The binder covers a surface of helices, strands and loops on an AraC effector-binding domain-containing protein from Bacillaceae, where aromatic and other nonpolar side chains mix with charged ones. The target sequence, which may be one domain of that protein, is: MEKVDPITISGVTEIRKKKLVGFRVVCEDMAGYGQVIPKASMVLDRRKGEIKNLVEPVKLIGAFKAAETCEEDDGYWVCYEVESFEDIPDGMASLTVPEETYAVLHFRGHASEIYSVYEHLHQWIEENGYNRSPEKWTLEIYSKWTETEDRLDLCDPIH

The starting design is a helical minibinder of 80 residues: MKSLSELIQEYYSLMEELSNSSDKKEQKKLMKKIEKVLKEMRELLAKEKDPDSEDSKLVKYILMFGGSVLEMFKKFDGNQ

The predicted pose of the binder on its target:
Amino acid sequence: MEKVDPITISGVTEIRKKKLVGFRVVCEDMAGYGQVIPKASMVLDRRKGEIKNLVEPVKLIGAFKAAETCEEDDGYWVCYEVESFEDIPDGMASLTVPEETYAVLHFRGHASEIYSVYEHLHQWIEENGYNRSPEKWTLEIYSKWTETEDRLDLCDPIH
Amino acid sequence: MKSLSELIQEYYSLMEELSNSSDKKEQKKLMKKIEKVLKEMRELLAKEKDPDSEDSKLVKYILMFGGSVLEMFKKFDGNQ
Repeated sequence: MEKVDPITISGVTEIRKKKLVGFRVVCEDMAGYGQVIPKASMVLDRRKGEIKNLVEPVKLIGAFKAAETCEEDDGYWVCYEVESFEDIPDGMASLTVPEETYAVLHFRGHASEIYSVYEHLHQWIEENGYNRSPEKWTLEIYSKWTETEDRLDLCDPIH
Repeated sequence: MKSLSELIQEYYSLMEELSNSSDKKEQKKLMKKIEKVLKEMRELLAKEKDPDSEDSKLVKYILMFGGSVLEMFKKFDGNQ
């Protein structure tokens, strides 16, 4: 009775341009990212009310480039989506993620399992004849977090 | 047995070890240890009576971003 995975890959999807406001996190190493991203997310949640023109329903969005990139694109952005940029709060940054083609994985499970989820998505991409575009923005879109399940979409840019 | 604060420190220590590792077998062992700590964090958080404590909130986000940080690890490992 092998059967239902907690993941669903919806295949290839066009995701429209997104305007993001939040914190840009840049660290020297992975240990830094592991410490700073969660703390920045706590601050963002606390300061959510300062952000104008939030897209509803509000979803936490992570954005990063998996490949080595220019200095201004380096880092991890933890953000909310906005309809338009207006009066960006002190210490926050804006990011425009252009419209792109993605392979999208819908995950329902516990966040502690996410690292293996990327492996599944990458395997699907290869098996279906696509190539990852790691020089473009990877998106992580969180729609729900509860004691019993987390819901997120992992969006890997492809061609 | 362990507190949320102790698990947070254990997570940070393992992340530092992983960040400094260049051996793939060691990296896999460290990732498994990190996964175990994240699981213990989730279990303890479910029993936590003060979900608004700073440690509880921090653990929630550590659990949320654990996979993202590991995926970004590939960026650093590929150049070293």

Every structure and outcome here is a model's prediction, and none comes from an experiment. Each mutant is made from and compared with the template, meaning the best design so far, beginning with the starting design. Substitutions are always in the binder.

How does a mutant with valine in place of Leu18 fare against the template? It is predicted to fare about equally. Either side chain reaches from helix 1 to target Met30, so the shorter one seems sufficient. The template keeps leucine.

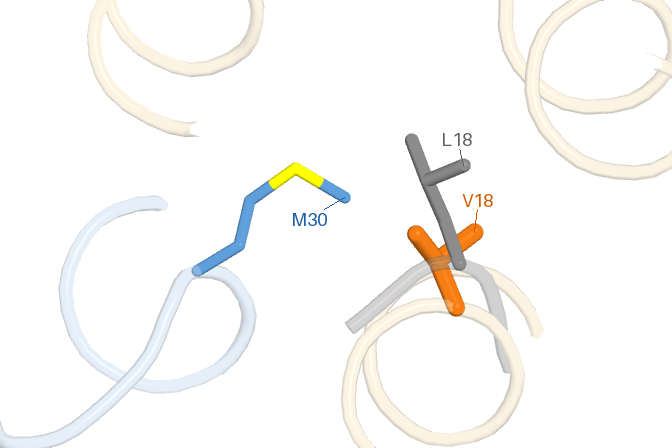
Valine (orange) in place of Leu18 (gray), with target Met30 (blue). Only one of the repeated predictions is pictured each time, with dashes for its possible hydrogen bonds; the discussion ignores those that don't recur across predictions.

Would a mutant with histidine in place of Arg42, tryptophan in place of Leu58 and isoleucine in place of Met64 bind the target better or worse than the template? Worse, the model predicts. In helix 2, histidine loses arginine's salt bridge to target Asp150 and hydrogen bond to target His110. In helix 3, tryptophan trades target Pro38 for Lys39, and isoleucine loses target Leu60. Any of these could contribute, and none is kept.

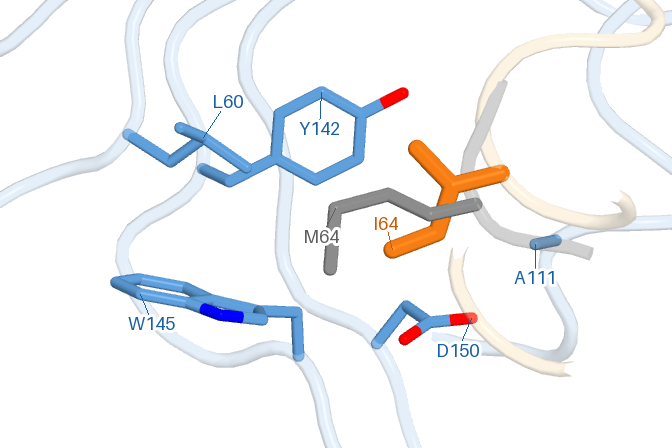
Isoleucine in place of Met64, with target Leu60, Tyr142 and Trp145.

Is it true that alanine in place of Val69 leaves predicted binding about equal? True. Valine in helix 3 rests against target Met30, Tyr33 and Gly34, whereas alanine only grazes Met30 and Gly34. That packing appears dispensable here, though valine stays.

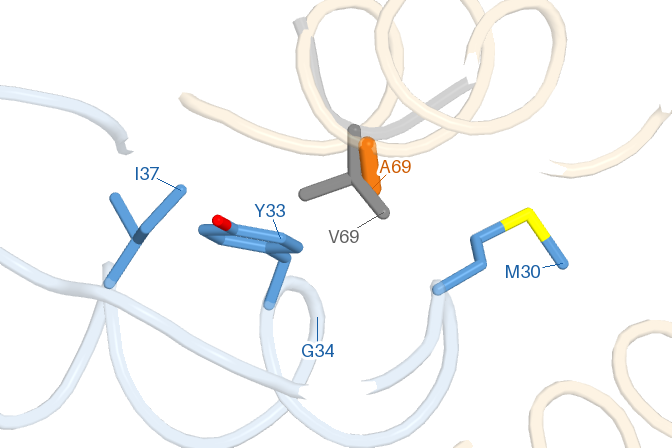
Alanine in place of Val69, with target Met30, Tyr33 and Gly34.

Say the binder has tyrosine in place of Glu35: gain, loss or no real change? No real change is predicted. Glutamate in helix 2 lies against target Tyr115, which the new ring hardly reaches, so its bulk seems to add little. The template stands.

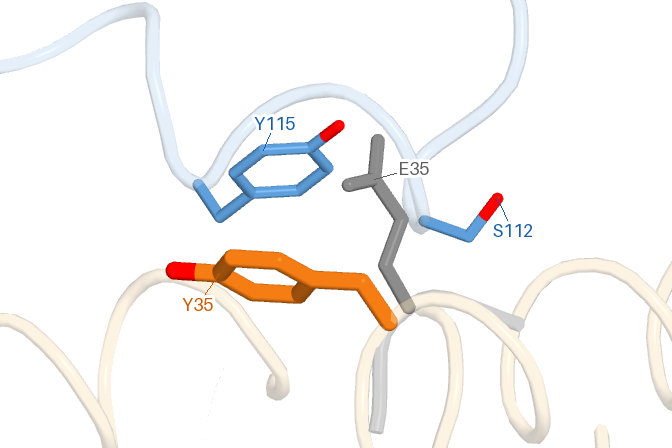
Tyrosine in place of Glu35, with target Ser112 and Tyr115.

How does the binder fare with phenylalanine in place of Leu63 and isoleucine in place of Phe76? It is predicted to fare worse. Both sit in helix 3. Phe63 makes firmer contact with target Ala111, but Ile76 loses target Met30 while keeping Asp29 and Tyr33. The missing ring at 76 may be responsible, though the pair cannot be separated. Both are dropped.

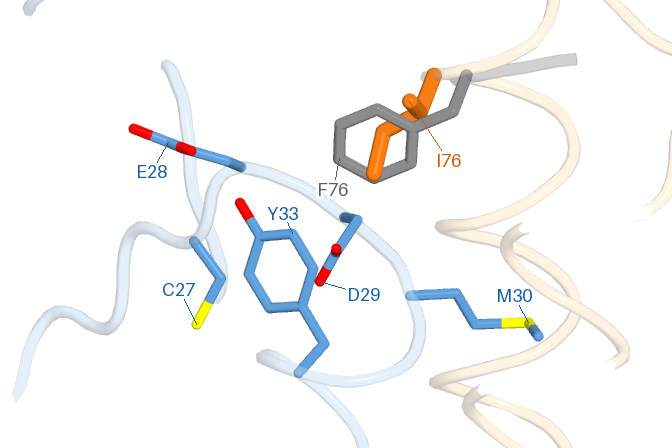
Isoleucine in place of Phe76, with target Asp29, Met30 and Tyr33.

Would a mutant with leucine in place of Met64 and leucine in place of Phe73 bind the target better or worse than the template? Better, by prediction, and it becomes the new template. In helix 3, Leu64 keeps the backbone hydrogen bond to target Tyr142 and the packing against target Tyr142 and Trp145, while exchanging target Leu60 for Asp150. Leu73 meets target Met30 as phenylalanine does. Leucine, less flexible than methionine, may suit those aromatic neighbours, but either substitution could supply the gain.

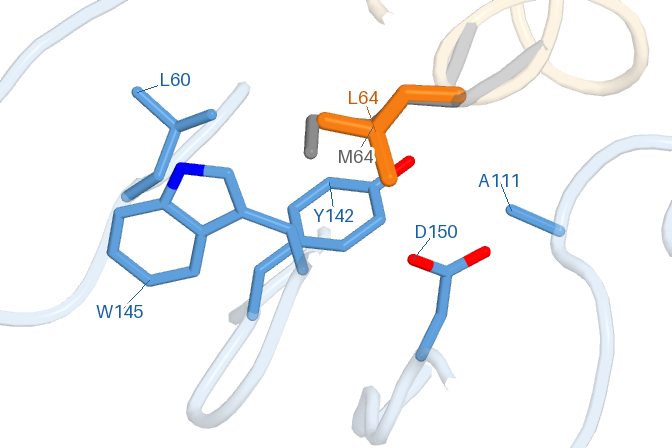
Leucine in place of Met64, with target Leu60, Tyr142, Trp145 and Asp150.

With methionine in place of Leu64 and alanine in place of Val69, predicted binding stays about equal: true or false? False; it is computed to be worse. Methionine returns from target Asp150 to Leu60, and alanine loses close contact with target Met30, Tyr33 and Gly34. Since the starting design tolerates alanine, suspicion falls on methionine, without proof. Neither is kept.

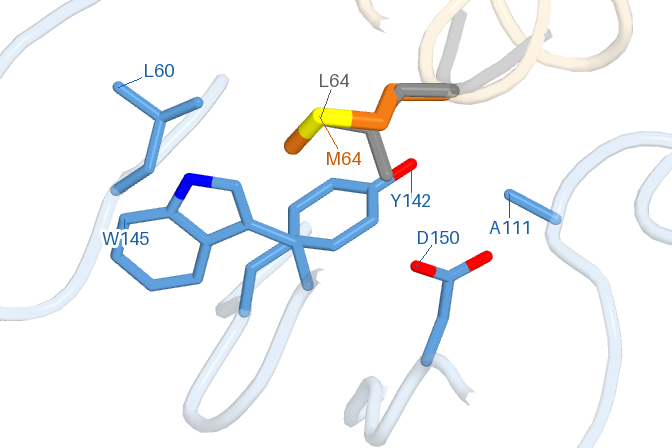
Methionine in place of Leu64, with target Leu60, Tyr142, Trp145 and Asp150.

Suppose histidine stands in place of Ser19: gain, loss or no real change? A predicted loss, so serine stays. This helix 1 position switches from target Ala31 to Asp29, and binder Leu18 loses target Met30. The larger side chain may disturb how the helix sits.

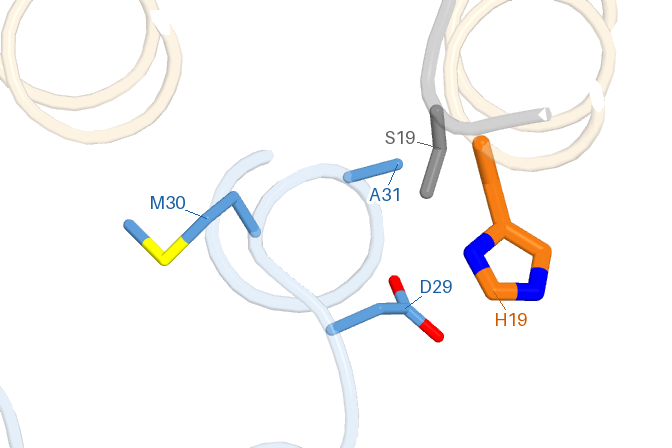
Histidine in place of Ser19, with target Asp29, Met30 and Ala31.

How does a mutant with alanine in place of Tyr12 and lysine in place of Arg42 compare? It fares worse in the model and is set aside. Lysine preserves the contact with target His110 and the salt bridge that arginine now makes with target Glu113. Alanine in helix 1 gives up most of tyrosine's contact with target Gln35, which seems the likelier cause.

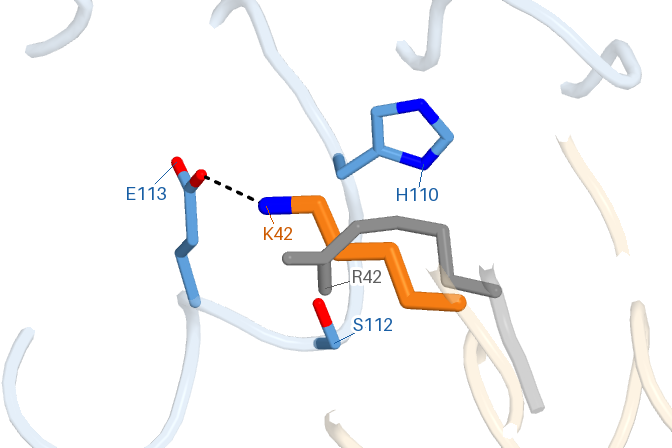
Lysine in place of Arg42, with target His110, Ser112 and Glu113.

Would a mutant with glycine in place of Arg42 and valine in place of Pro51 bind more tightly or more weakly than the template? Neither; the prediction is about the same, and the template holds. Glycine loses target His110 and the salt bridge to target Glu113, while valine, in a loop, settles against target Glu147. Either arginine contributes little or valine compensates.

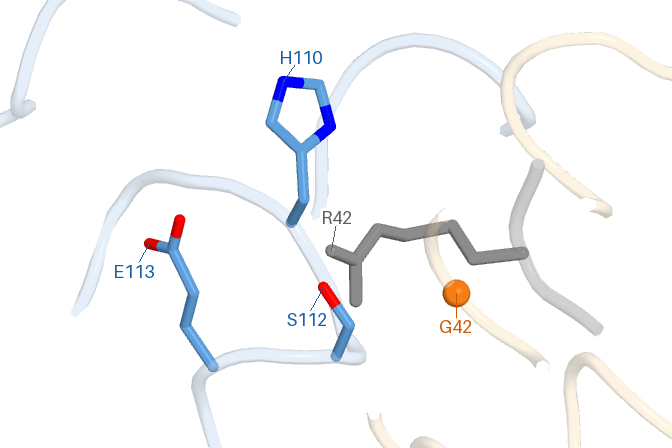
Glycine in place of Arg42, with target His110, Ser112 and Glu113.

Is it true that a mutant with phenylalanine in place of Tyr61 roughly matches the template? True, as modelled. Both rings extend from helix 3 to target Pro38, Ser41 and Met42, suggesting that the hydroxyl adds little. The template is unchanged.

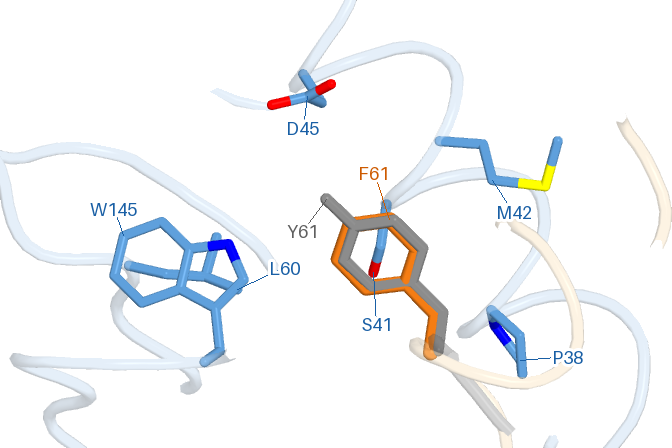
Phenylalanine in place of Tyr61, with target Pro38, Ser41 and Met42.

Say threonine goes in place of Glu71: gain, loss or no real change? A predicted gain, making this the template. Glutamate in helix 3 contacts target Phe64 and Tyr118 and forms a salt bridge with target Arg132. Threonine instead lies against target Tyr115 and Tyr118. A small neutral side chain may suit these aromatic surroundings, since stripping water from a charge can cost more than a salt bridge repays.

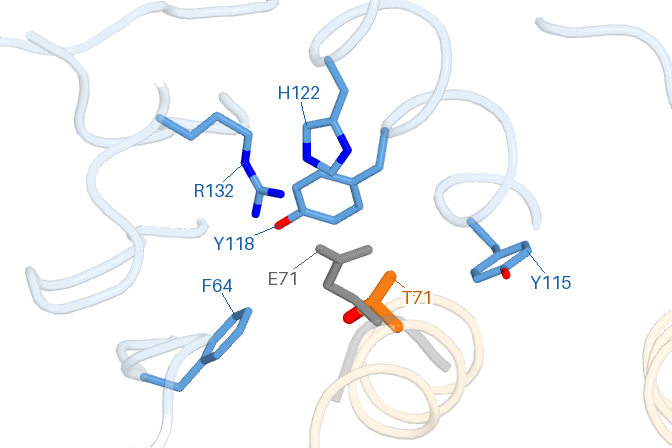
Threonine in place of Glu71, with target Phe64, Tyr115, Tyr118 and Arg132.

How does the binder fare with valine in place of Leu18 and phenylalanine in place of Tyr61? About equally, the model says. Valine retains target Met30, and phenylalanine adds target Asp45 to tyrosine's contacts. These conservative substitutions seem tolerated together as they are singly, and the template stays.

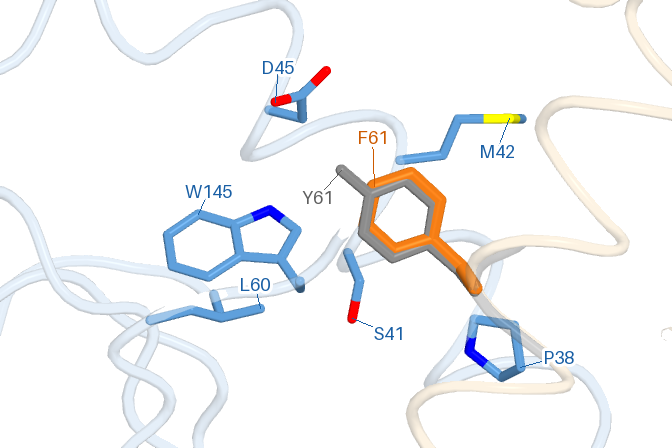
Phenylalanine in place of Tyr61, with target Pro38, Ser41, Met42 and Asp45.

Would a mutant with isoleucine in place of Tyr61, valine in place of Phe65 and tryptophan in place of Met72 bind better or worse than the template? Worse, by prediction. Along helix 3, Ile61 keeps tyrosine's partners, but Val65 loses target Ser41, Leu60, Tyr76, Val78 and Tyr142, meeting only Gly34, Ile37 and Pro38. Trp72 leaves target Tyr33 and Tyr76 for Met30, and the binder shifts position. Lost reach into the target's strands is a plausible cause. None is kept.

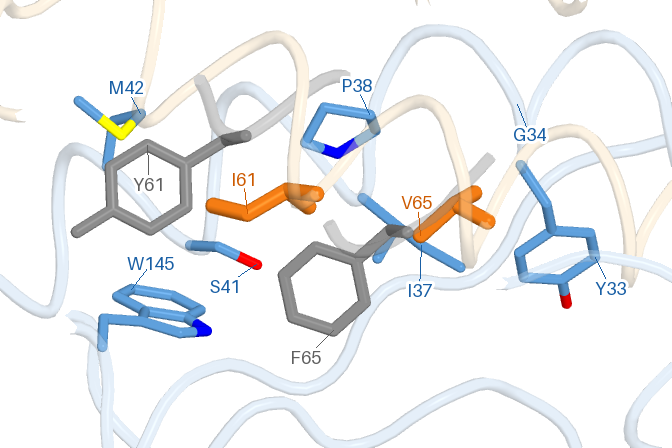
Valine in place of Phe65 and isoleucine in place of Tyr61, with target Gly34, Ile37, Pro38, Ser41 and Met42.

With tyrosine in place of Glu35, phenylalanine in place of Tyr61 and alanine in place of Val69, modelled binding stays about equal: true or false? False; it is predicted to be better, and all three enter the template. Tyr35 brushes target Ser112, Tyr115 and Ser116, where glutamate now lacks a steady partner, and Phe61 adds target Asp45. Ala69 keeps target Tyr33 but releases Gly34, while binder Tyr11 and Ser19 gain hydrogen bonds to the backbone of target Gly34 and Ala31, respectively. Helix 1 may have more room to settle, but each substitution alone is neutral on an earlier template, so none can take the credit.

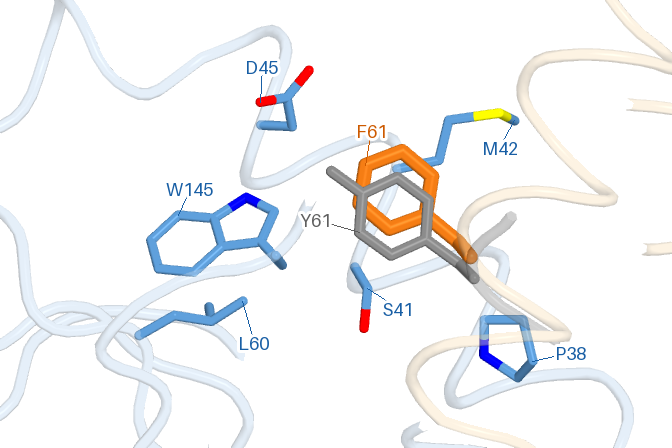
Phenylalanine in place of Tyr61, with target Pro38, Ser41, Met42 and Asp45.

Suppose the binder carries glutamate in place of Tyr12, glutamate in place of Lys39 and arginine in place of Leu45: gain, loss or no real change? No real change is computed, so the template remains. Glu12 still meets target Gln35. In helix 2, position 39 has no stable partner before or after, while Arg45 makes a new salt bridge to target Glu147.

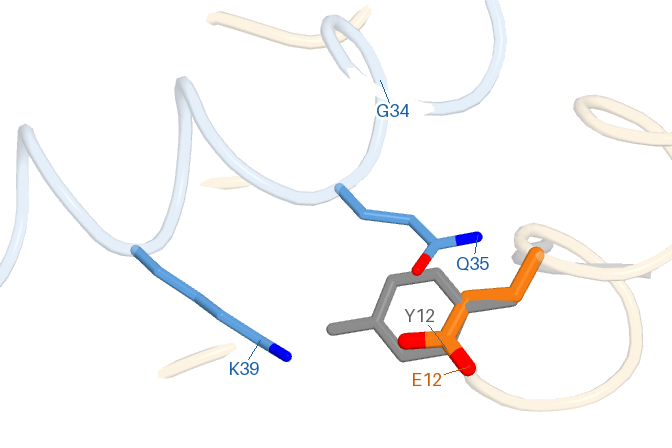
Glutamate in place of Tyr12, with target Gly34, Gln35 and Lys39.

How does glutamate in place of Tyr12 fare alone? It is predicted to fare worse, and tyrosine stays. Glutamate keeps target Gln35 and even adds a salt bridge to target Lys39, so its own contacts do not explain the loss. Elsewhere, binder Arg42 and Ser68 lose hydrogen bonds to target His110 and Tyr76, respectively. The previous mutant's other substitutions apparently offset the cost.

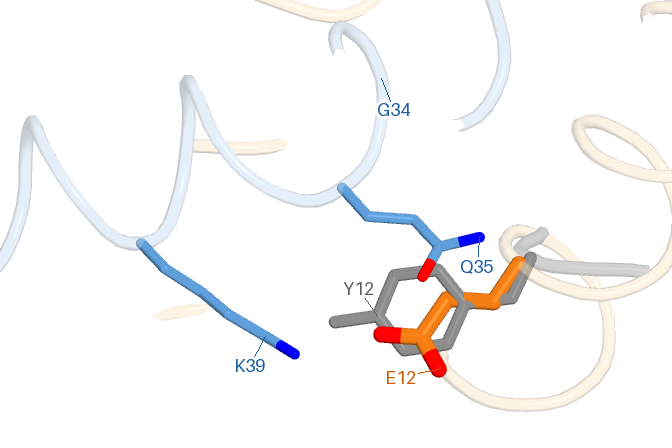
Glutamate in place of Tyr12, with target Gly34, Gln35 and Lys39.

Would a mutant with valine in place of Ser19, tryptophan in place of Leu64 and histidine in place of Phe76 bind the target better or worse than the template? Far worse, the model predicts. Valine cannot make serine's hydrogen bond to the backbone of target Ala31. Tryptophan keeps leucine's contacts and adds target Leu60, though its bulk could strain the fit. The more polar histidine loses phenylalanine's hold on target Glu28, Asp29, Met30 and Tyr33. All three may contribute, and none is kept.

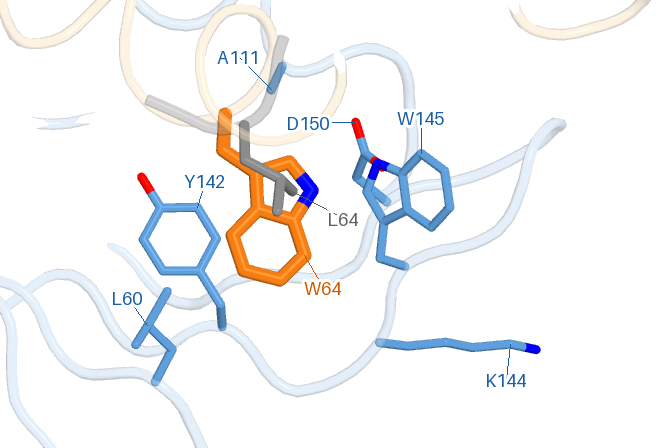
Tryptophan in place of Leu64, with target Leu60, Tyr142 and Trp145.

The best design overall carries Tyr35, Phe61, Leu64, Ala69, Thr71 and Leu73. It is predicted to bind far better than the starting design, and its interface is modelled with confidence. Its sequence is: MKSLSELIQEYYSLMEELSNSSDKKEQKKLMKKIYKVLKEMRELLAKEKDPDSEDSKLVKFILLFGGSALTMLKKFDGNQ

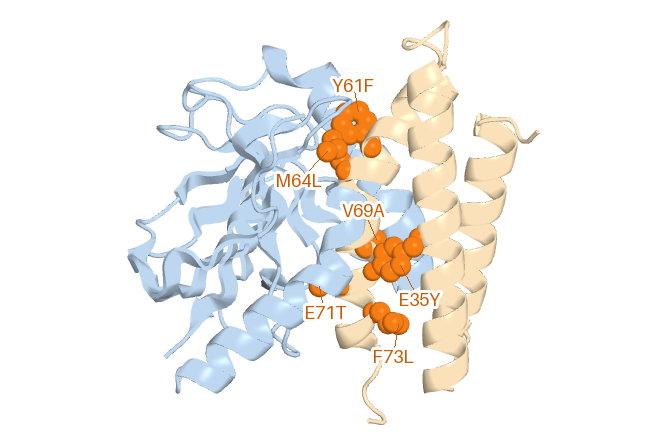
The final complex, with the target pale blue, the binder pale orange and side chains that differ from the start as orange spheres.

The predictions favor a binder whose helix 3 carries the interface with mostly nonpolar side chains: phenylalanine at 65 and methionine at 72 reaching the target's strands, leucine at 64 against target Tyr142 and Trp145, leucine at 73 on target Met30, and phenylalanine at 76 beside target Tyr33. These preferences are inferred from combined substitutions. The clearest single lesson is that position 71 favors small, neutral threonine over glutamate. Position 61 accepts tyrosine or phenylalanine, and 69 can be as small as alanine. Binder Ser68 hydrogen-bonds to target Tyr76 and Glu140, and binder Lys75 pairs with target Asp74, though neither is varied.

In helix 1, the predictions favor tyrosine at 12 and a small hydrogen-bonding serine at 19. They argue against glutamate alone at 12 and histidine at 19 and, less certainly, against replacing the phenylalanines at 65 and 76 or putting isoleucine or tryptophan at 64. On this surface, an added salt bridge is no guarantee of better predicted binding.